# Reading a Nanobody Loop Against a PqqD Family Protein

## The target and its site

Our target is a PqqD family protein from an unclassified *Sphingobacterium*, and the sequence shown may be one domain of it. The binder is a nanobody of 119 residues, numbered here sequentially along the chain rather than by an antibody scheme. Nothing here has been measured at the bench: the structures and the outcomes are all computed.

Target sequence: MKIRSELTLRKIGDDYLIVEPDQGMVDFSRVFSLNHTAAYLFTQLQGKEFEMESAQMLLKERYGITEDVADRDSKTIIGLFRKENLLYP

Starting nanobody: QVQLAETGGGLVQPGGARTLSCAASESLSSIYAMGWYRQAPGKPRELVAEIDNGGRTKYGDSLKGRFTISRDNAANTVNLQMNNLAPEDTALYYCNAIKVGPFLSIGYWGQGTQVTVSS

The site combines a strand with nearby helices. Along the target's strand run Arg30, Val31, Phe32, Ser33, Leu34 and Asn35, with Ser29 just before it. The helices contribute Thr37, Asp73, Thr76, Ile77, Leu80 and Glu84. So the surface offers greasy patches, a few charges and an exposed strand backbone.

The nanobody meets it mostly with CDR3, the third variable loop. In the starting model, the backbones of Phe103, Ser105, Gly107 and Trp109 hydrogen-bond to target residues Asn35, Ser33, Val31 and Ser29, in that order. Pro102 adds another backbone hydrogen bond to Asn35. Between these, side chains fill the surface: Phe103 reaches the helices, Leu104 covers Phe32, Leu34 and Leu80, Ile106 sits on Phe32 and Glu84, and Tyr108 lies against Arg30. This starting design is the current lead, and every mutant is compared with the lead of its moment.

## Phenylalanine 103 and the helices

Take F103S, S105D and G107A together, three substitutions along CDR3. This mutant underperforms the current lead by a wide margin in silico. Phe103 had rested on Asn35, Thr37, Asp73, Thr76 and Ile77, and the model no longer places any of the three new residues reliably. Serine is too small and polar to replace an aromatic ring there, which may contribute, but the substitutions arrive together and their shares can't be separated. The lead stays.

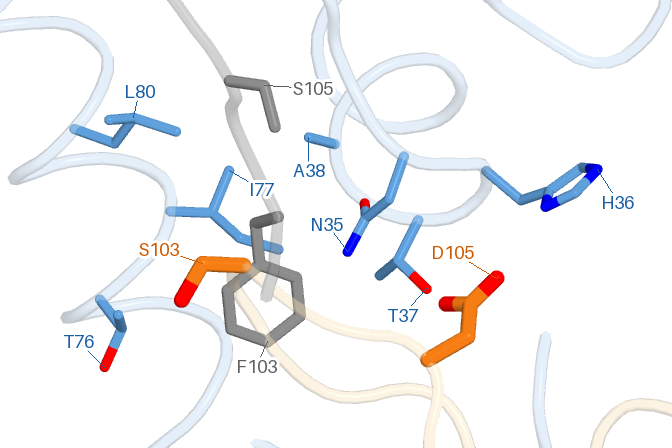
Close-up of F103S and S105D, with old side chains gray, new ones orange, and target residues including Asn35, Thr37, Ile77 and Leu80 in blue. Here and below, any dashes link polar atoms that lie close in one sampled model; some don't hold up in repeat predictions, and the text doesn't count them.

Now keep position 103 greasy but lose the ring: F103L, paired with G107N. Predicted affinity is again far lower. The placement of both residues becomes unreliable, so the model gives no new contacts to read. Leucine is hydrophobic but not aromatic, and perhaps it fills the space beside Thr76 and Ile77 less well; the change at 107 could equally matter. The starting design remains the lead.

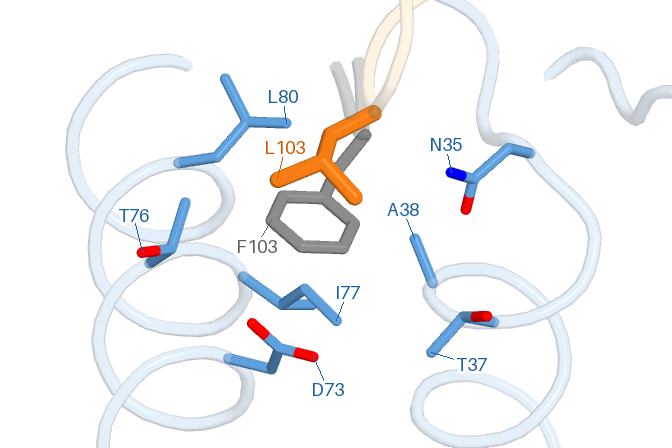
Close-up of F103L beside target residues Asn35, Thr37, Asp73, Thr76, Ile77 and Leu80.

## The far end of CDR3: positions 105 to 108

I106W is a single substitution, so its effect is its own. The mutant underperforms the lead in silico. Ile106 covers the target's Phe32 and Glu84 in the lead, while Trp106 has no dependable position in the model. Tryptophan is much bulkier, and a likely reading is that this spot has little room for it. The lead is unchanged.

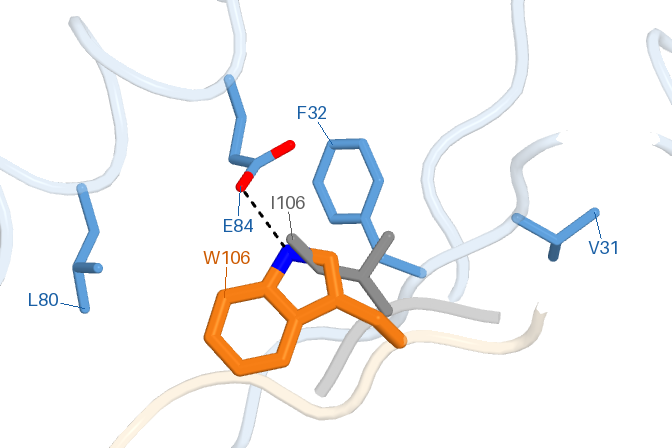
Close-up of I106W with target residues Val31, Phe32, Leu80 and Glu84.

G107D and Y108P come as a pair, and their predicted affinity is lower than the lead's. Gly107 had paired with Val31 through its backbone, and Tyr108 had lain on Arg30; neither replacement is placed with confidence. Proline has no aromatic ring to lay against the arginine, which may be part of the loss, though the pair leaves the aspartate's share unknown. We keep the same lead.

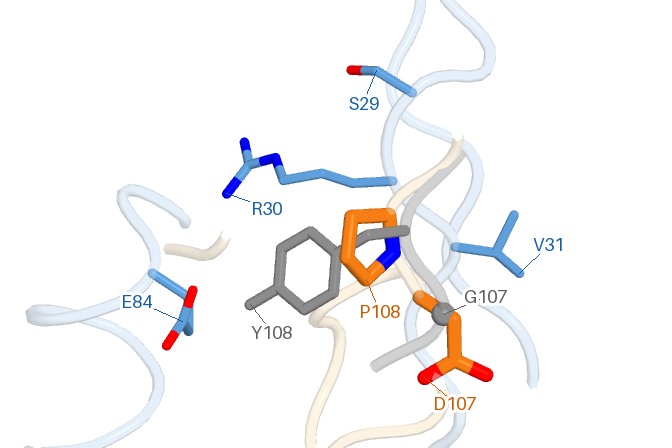
G107D and Y108P, laid onto the earlier design's pose, with target residues Ser29, Arg30, Val31 and Glu84.

Next to them, S105Y and I106V change one small polar residue and one greasy one. This mutant falls far below the lead in silico. Ser105 had made a backbone-to-backbone hydrogen bond with Ser33, and Ile106 had covered Phe32 and Glu84; both positions now lack a trustworthy pose. Tyrosine is far larger than serine and may not fit so close to the strand. Valine is only slightly smaller than isoleucine, but its effect isn't isolated. The lead holds.

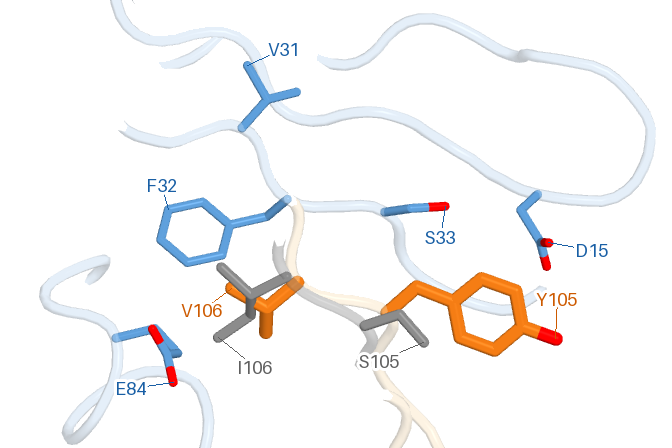
Close-up of S105Y and I106V with target residues Asp15, Val31, Phe32, Ser33 and Glu84.

## Position 107, opposite valine 31

G107Q stands alone, which makes it informative. The mutant outperforms the lead by a wide margin in silico and becomes the current lead. Yet the contact listed at this position is the same before and after: a backbone-to-backbone hydrogen bond with Val31. Glutamine is less flexible than glycine, so it may help hold the loop in shape, but the contacts themselves do not explain the size of the gain.

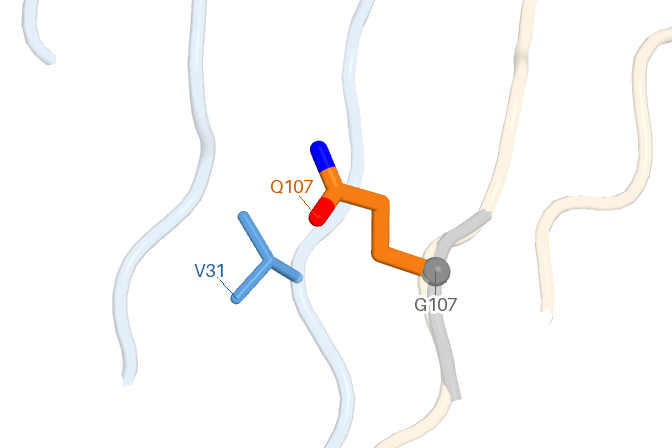
Close-up of G107Q beside target residue Val31.

From this new lead, P102E, I106R and Q107G are made together. Predicted affinity is far lower. In the lead, Pro102 has no steady contact with the target, Ile106 touches Arg30, Phe32 and Glu84, and Gln107 keeps its bond with Val31. All three replacements lose a confident placement. Q107G simply undoes the substitution that had just helped on its own, so some loss is expected from that alone; the other two can't be judged separately. The Gln107 design stays the lead.

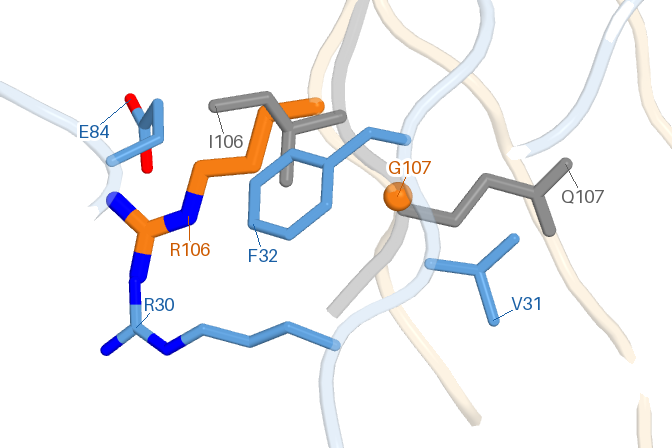
Close-up of I106R and Q107G with target residues Arg30, Val31, Phe32 and Glu84.

## Leucine 104 and the greasy patch

L104G removes a whole side chain from the middle of CDR3, and the mutant underperforms the lead in silico. Leu104 had covered Phe32, Leu34 and Leu80; Gly104 only grazes Ser33, Leu34 and Asn35. Elsewhere the nanobody's Gln1 trades its contact with Arg30 for a hydrogen bond to Asn85, Ser105 gains a hydrogen bond to Ser33, and Lys99 comes near the like-charged Lys83. The plain inference is that glycine has no side chain to cover the patch, and the new polar contacts do not make up for it. The lead is kept.

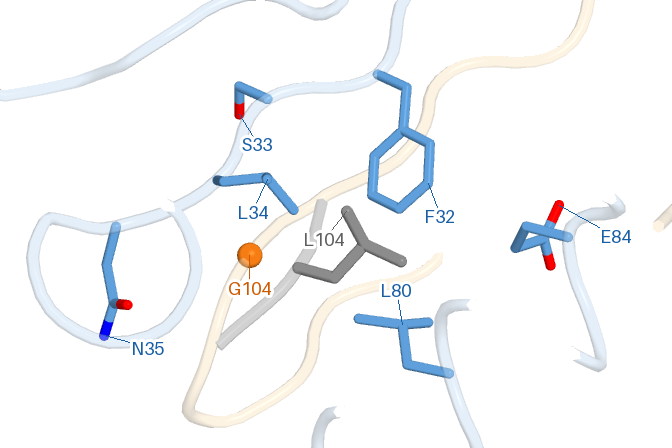
Close-up of L104G with target residues Phe32, Ser33, Leu34, Asn35, Leu80 and Glu84.

## Position 102 and aspartate 73

P102R and Q107Y are introduced together, and the mutant outperforms the lead in silico. It is the new current lead. Where Pro102 had no steady contact, Arg102 makes a backbone hydrogen bond to Asn35 and a salt bridge with Asp73. Tyr107 keeps the bond with Val31 and adds contact with Ser33, while Phe103 gives up its packing on Asn35. A positive side chain facing a negative aspartate is a sensible source of the gain, although Tyr107 may share in it.

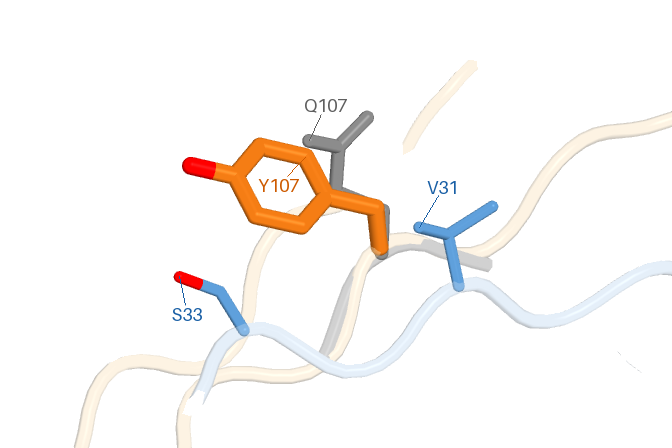
Close-up of Q107Y with target residues Val31 and Ser33.

With Arg102 in place, consider F103S, L104I and Y107F. This mutant ranks far below the lead in silico. Here the model does show the contacts: Ser103 keeps its backbone bond with Asn35 but loses all the packing on Thr37, Asp73, Thr76, Ile77 and Leu80. Ile104 still covers the greasy patch and reaches Phe81, and Phe107 keeps its bond with Val31. The salt bridge between Arg102 and Asp73 disappears. The lost aromatic bulk at 103 is a likely contributor, not a proven one. The lead does not change.

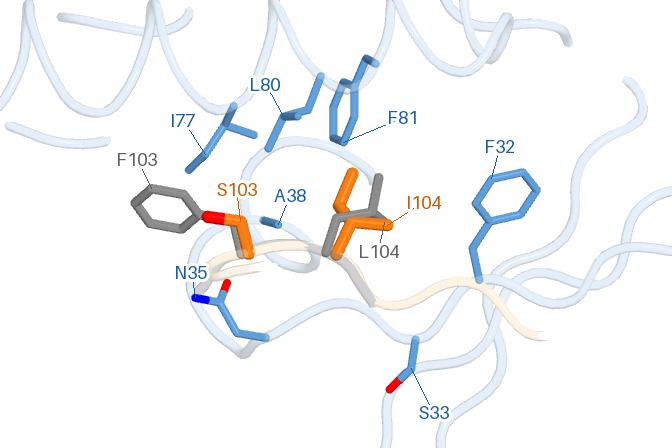
Close-up of F103S and L104I with target residues including Phe32, Asn35, Ile77, Leu80 and Phe81.

F103Q and Y107Q put two glutamines into the loop. Predicted affinity drops far below the lead's, and neither residue is reliably placed. Glutamine at 103 is long enough to reach the helices but polar and without a ring, which may suit Ile77 and Leu80 poorly. The simultaneous change at 107 keeps that a suggestion. The lead with Phe103 and Tyr107 remains.

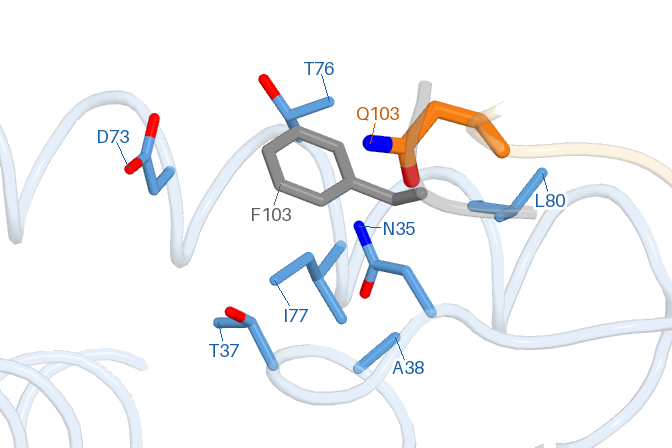
Close-up of F103Q with target residues Asn35, Thr37, Ala38, Asp73, Thr76, Ile77 and Leu80.

R102E, I106R and Y107S include a full reversal of charge at 102. The mutant underperforms by a wide margin in silico, and the model loses confidence in all three positions. In the lead, Arg102 pairs with Asp73; a glutamate would bring negative charge toward that same aspartate, a plausible penalty. With two other substitutions present, it can't take all the blame. The lead carries on.

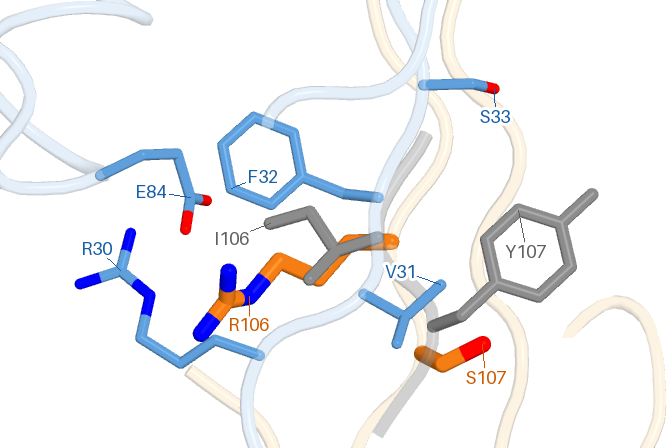
Close-up of I106R and Y107S with target residues Arg30, Val31, Phe32, Ser33 and Glu84.

## Isoleucine 106, tested alone

I106Y is another single substitution, and its predicted affinity is far lower than the lead's. The contacts look tempting at first: Tyr106 still covers Phe32 and Glu84 and gains a hydrogen bond to Glu84. But it no longer touches Arg30, and the nanobody's Gln1 and Tyr108 leave Arg30 too. Trp109 loses its backbone bond with Ser29, while Arg45 gains contact with Phe28 and Tyr107 with Val31 and Phe32. The larger side chain may disturb its neighbors more than its new bond repays. The lead stays as it was.

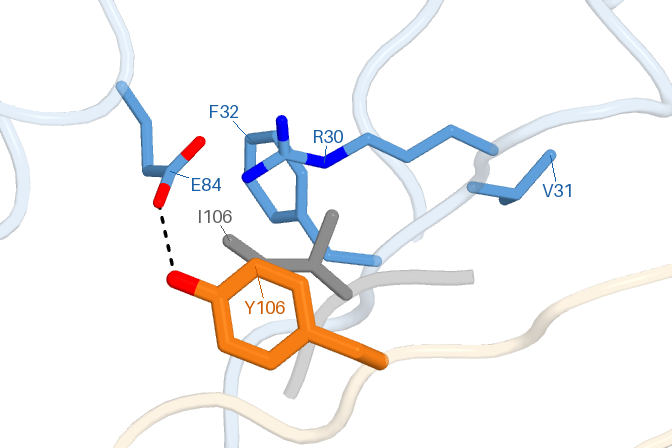
Close-up of I106Y with target residues Arg30, Val31, Phe32 and Glu84.

## Position 104 again, with 53 and 107

N53R, L104N and Y107Q combine a change in CDR2, the second variable loop, with two in CDR3. This mutant outperforms the lead in silico and takes its place. Residue 53 has no steady contact with the target before or after. Asn104 still covers Phe32 and Leu80 but drops Leu34, and Gln107 keeps the bond with Val31. Phe103 regains contact with Asn35, and Trp109 with Ser29, while Gln1 leaves Arg30 and Ile106 leaves Glu84. These mixed changes do not clearly explain the gain, and no one substitution can claim it.

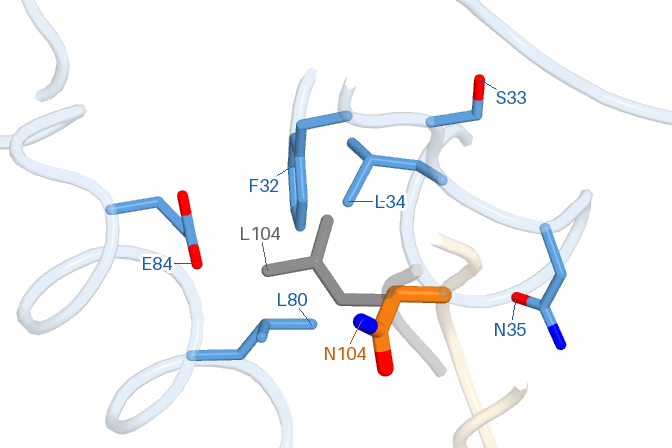
Close-up of L104N with target residues Phe32, Ser33, Leu34, Asn35, Leu80 and Glu84.

F103Y and N104L then restore leucine at 104 and add a hydroxyl group at 103. The mutant underperforms the new lead in silico. Tyr103 keeps most of its packing and gains a hydrogen bond to Asp73, and Leu104 covers more of the target, Leu34 and Glu84 included. What goes missing is the salt bridge between Arg102 and Asp73, which may outweigh the extra contact. The Asn104 design remains the lead.

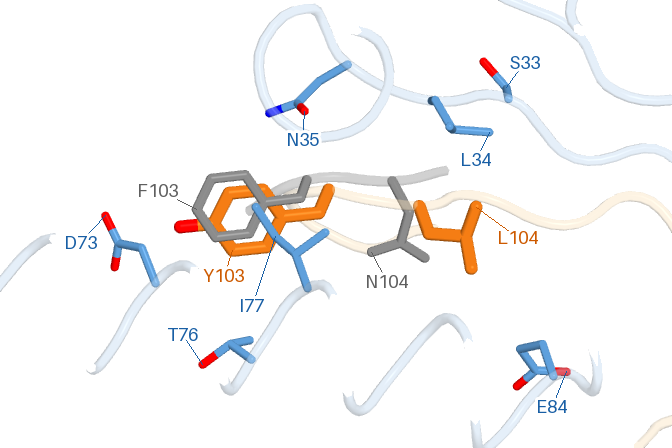
Close-up of F103Y and N104L with target residues including Leu34, Asn35, Asp73, Ile77 and Glu84.

## Tyrosine 108 on arginine 30

Y108N is a lone substitution near the end of CDR3, and predicted affinity is lower. Tyr108 lies on the target's Arg30; Asn108 makes only slight contact with Ser29 and Arg30, though Gln1 returns to Arg30. Asparagine is smaller and lacks an aromatic ring, so it probably covers the arginine less well. The lead is untouched.

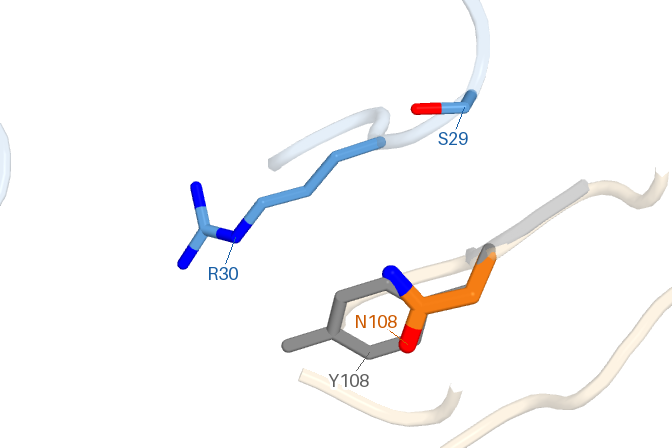
Close-up of Y108N with target residues Ser29 and Arg30.

## Charge and shape from 102 to 107

R102E, F103Y and Q107G make a mutant that falls far below the lead in silico. Glu102 keeps the backbone bond to Asn35 and finds a new salt bridge with Arg72, but it sits close to Asp73, which has the same charge. Tyr103 keeps its packing and adds a hydrogen bond to Asp73, Gly107 keeps its bond with Val31, and Trp109 loses its packing on Ser29. The crowding of negative charge at 102 is a reasonable suspect among three. The lead stands.

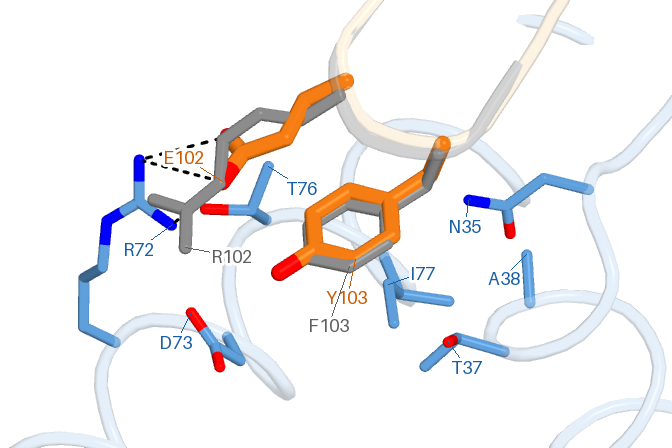
Close-up of F103Y and R102E with target residues including Asn35, Arg72, Asp73, Thr76 and Ile77.

R102W and S105N swap a charge for a large ring and a small polar residue for a bigger one. Predicted affinity is far lower, and neither residue is placed with confidence. Tryptophan carries no charge, so it can't form a salt bridge with Asp73, and that may be part of the cost; the share of Asn105 is unknown. The lead is kept.

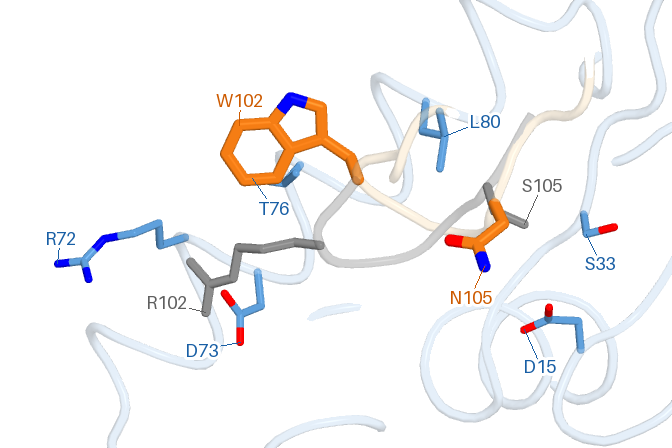
R102W and S105N, laid onto the earlier design's pose, with target residues including Asp15, Ser33, Arg72 and Asp73.

F103N, S105Y and I106Q alter three neighboring contact positions at once. The mutant underperforms the lead by a wide margin in silico, with no reliable placement for any of the three. Asparagine and glutamine put polar groups where Phe103 and Ile106 had offered greasy surface, which probably fits this site poorly. The individual shares stay unresolved, and the lead is again unchanged.

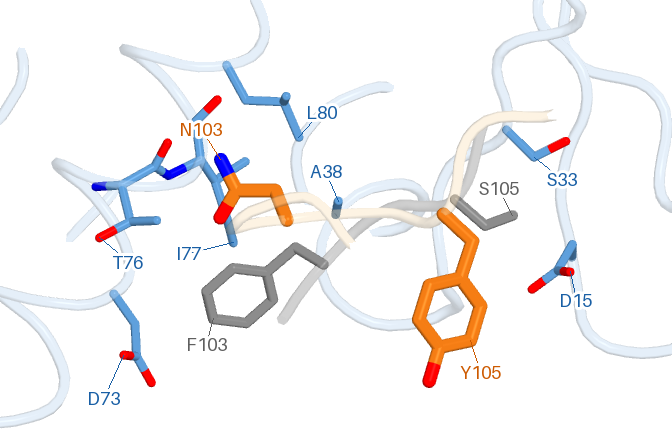
F103N and S105Y, laid onto the earlier design's pose, with target residues including Ser33, Asp73, Thr76, Ile77 and Leu80.

## The design that stands

The overall best is therefore the mutant that brought in N53R, L104N and Y107Q. Relative to the starting design it carries N53R, P102R, L104N and G107Q, and it outperforms that start by a wide margin in silico.

Final nanobody: QVQLAETGGGLVQPGGARTLSCAASESLSSIYAMGWYRQAPGKPRELVAEIDRGGRTKYGDSLKGRFTISRDNAANTVNLQMNNLAPEDTALYYCNAIKVGRFNSIQYWGQGTQVTVSS

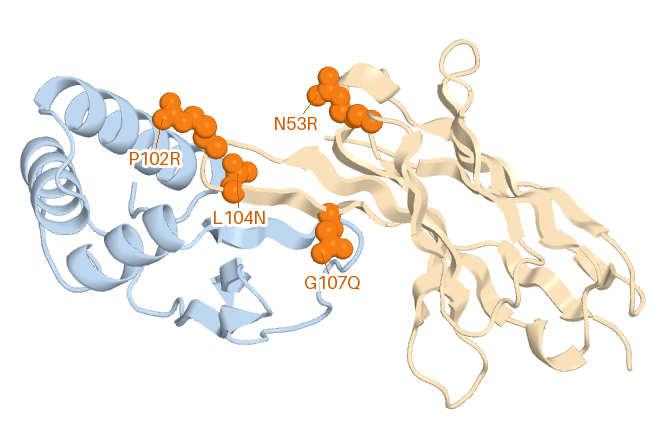
The whole final complex, with the target pale blue, the binder pale orange, and the side chains that differ from the start as orange spheres.

## What this target wants from a binder

The predictions favor a CDR3 that pairs its backbone with the strand from Ser29 to Asn35 while its side chains cover the surface on either side. At 103 they favor phenylalanine, set among Thr37, Asp73, Thr76 and Ile77. Serine, leucine, glutamine, asparagine and tyrosine all appear in mutants that fall behind, though never alone.

At 106, isoleucine is the best supported choice: tryptophan and tyrosine each lower predicted affinity on their own, and valine, arginine and glutamine occur only in weaker-ranked combinations. At 108, an aromatic tyrosine suits Arg30 better than asparagine does, and proline also does poorly in its pair.

At 102, a positive arginine facing Asp73 looks favorable, while glutamate and tryptophan are best avoided; each was tried only in company. At 104, the site wants a side chain that reaches Phe32 and Leu80. Glycine alone is predicted to be worse, while asparagine is acceptable in the best design, so a purely greasy residue isn't required.

At 105, small serine is the safe choice, since aspartate, tyrosine and asparagine appear only in combinations that rank far lower. At 107, glutamine clearly beats glycine in the one clean comparison, for reasons the contacts don't reveal. Tyrosine there also features in an improved mutant, so the position isn't limited to one answer. Arginine at 53 comes with the best design, but it touches nothing steadily, and its value remains open.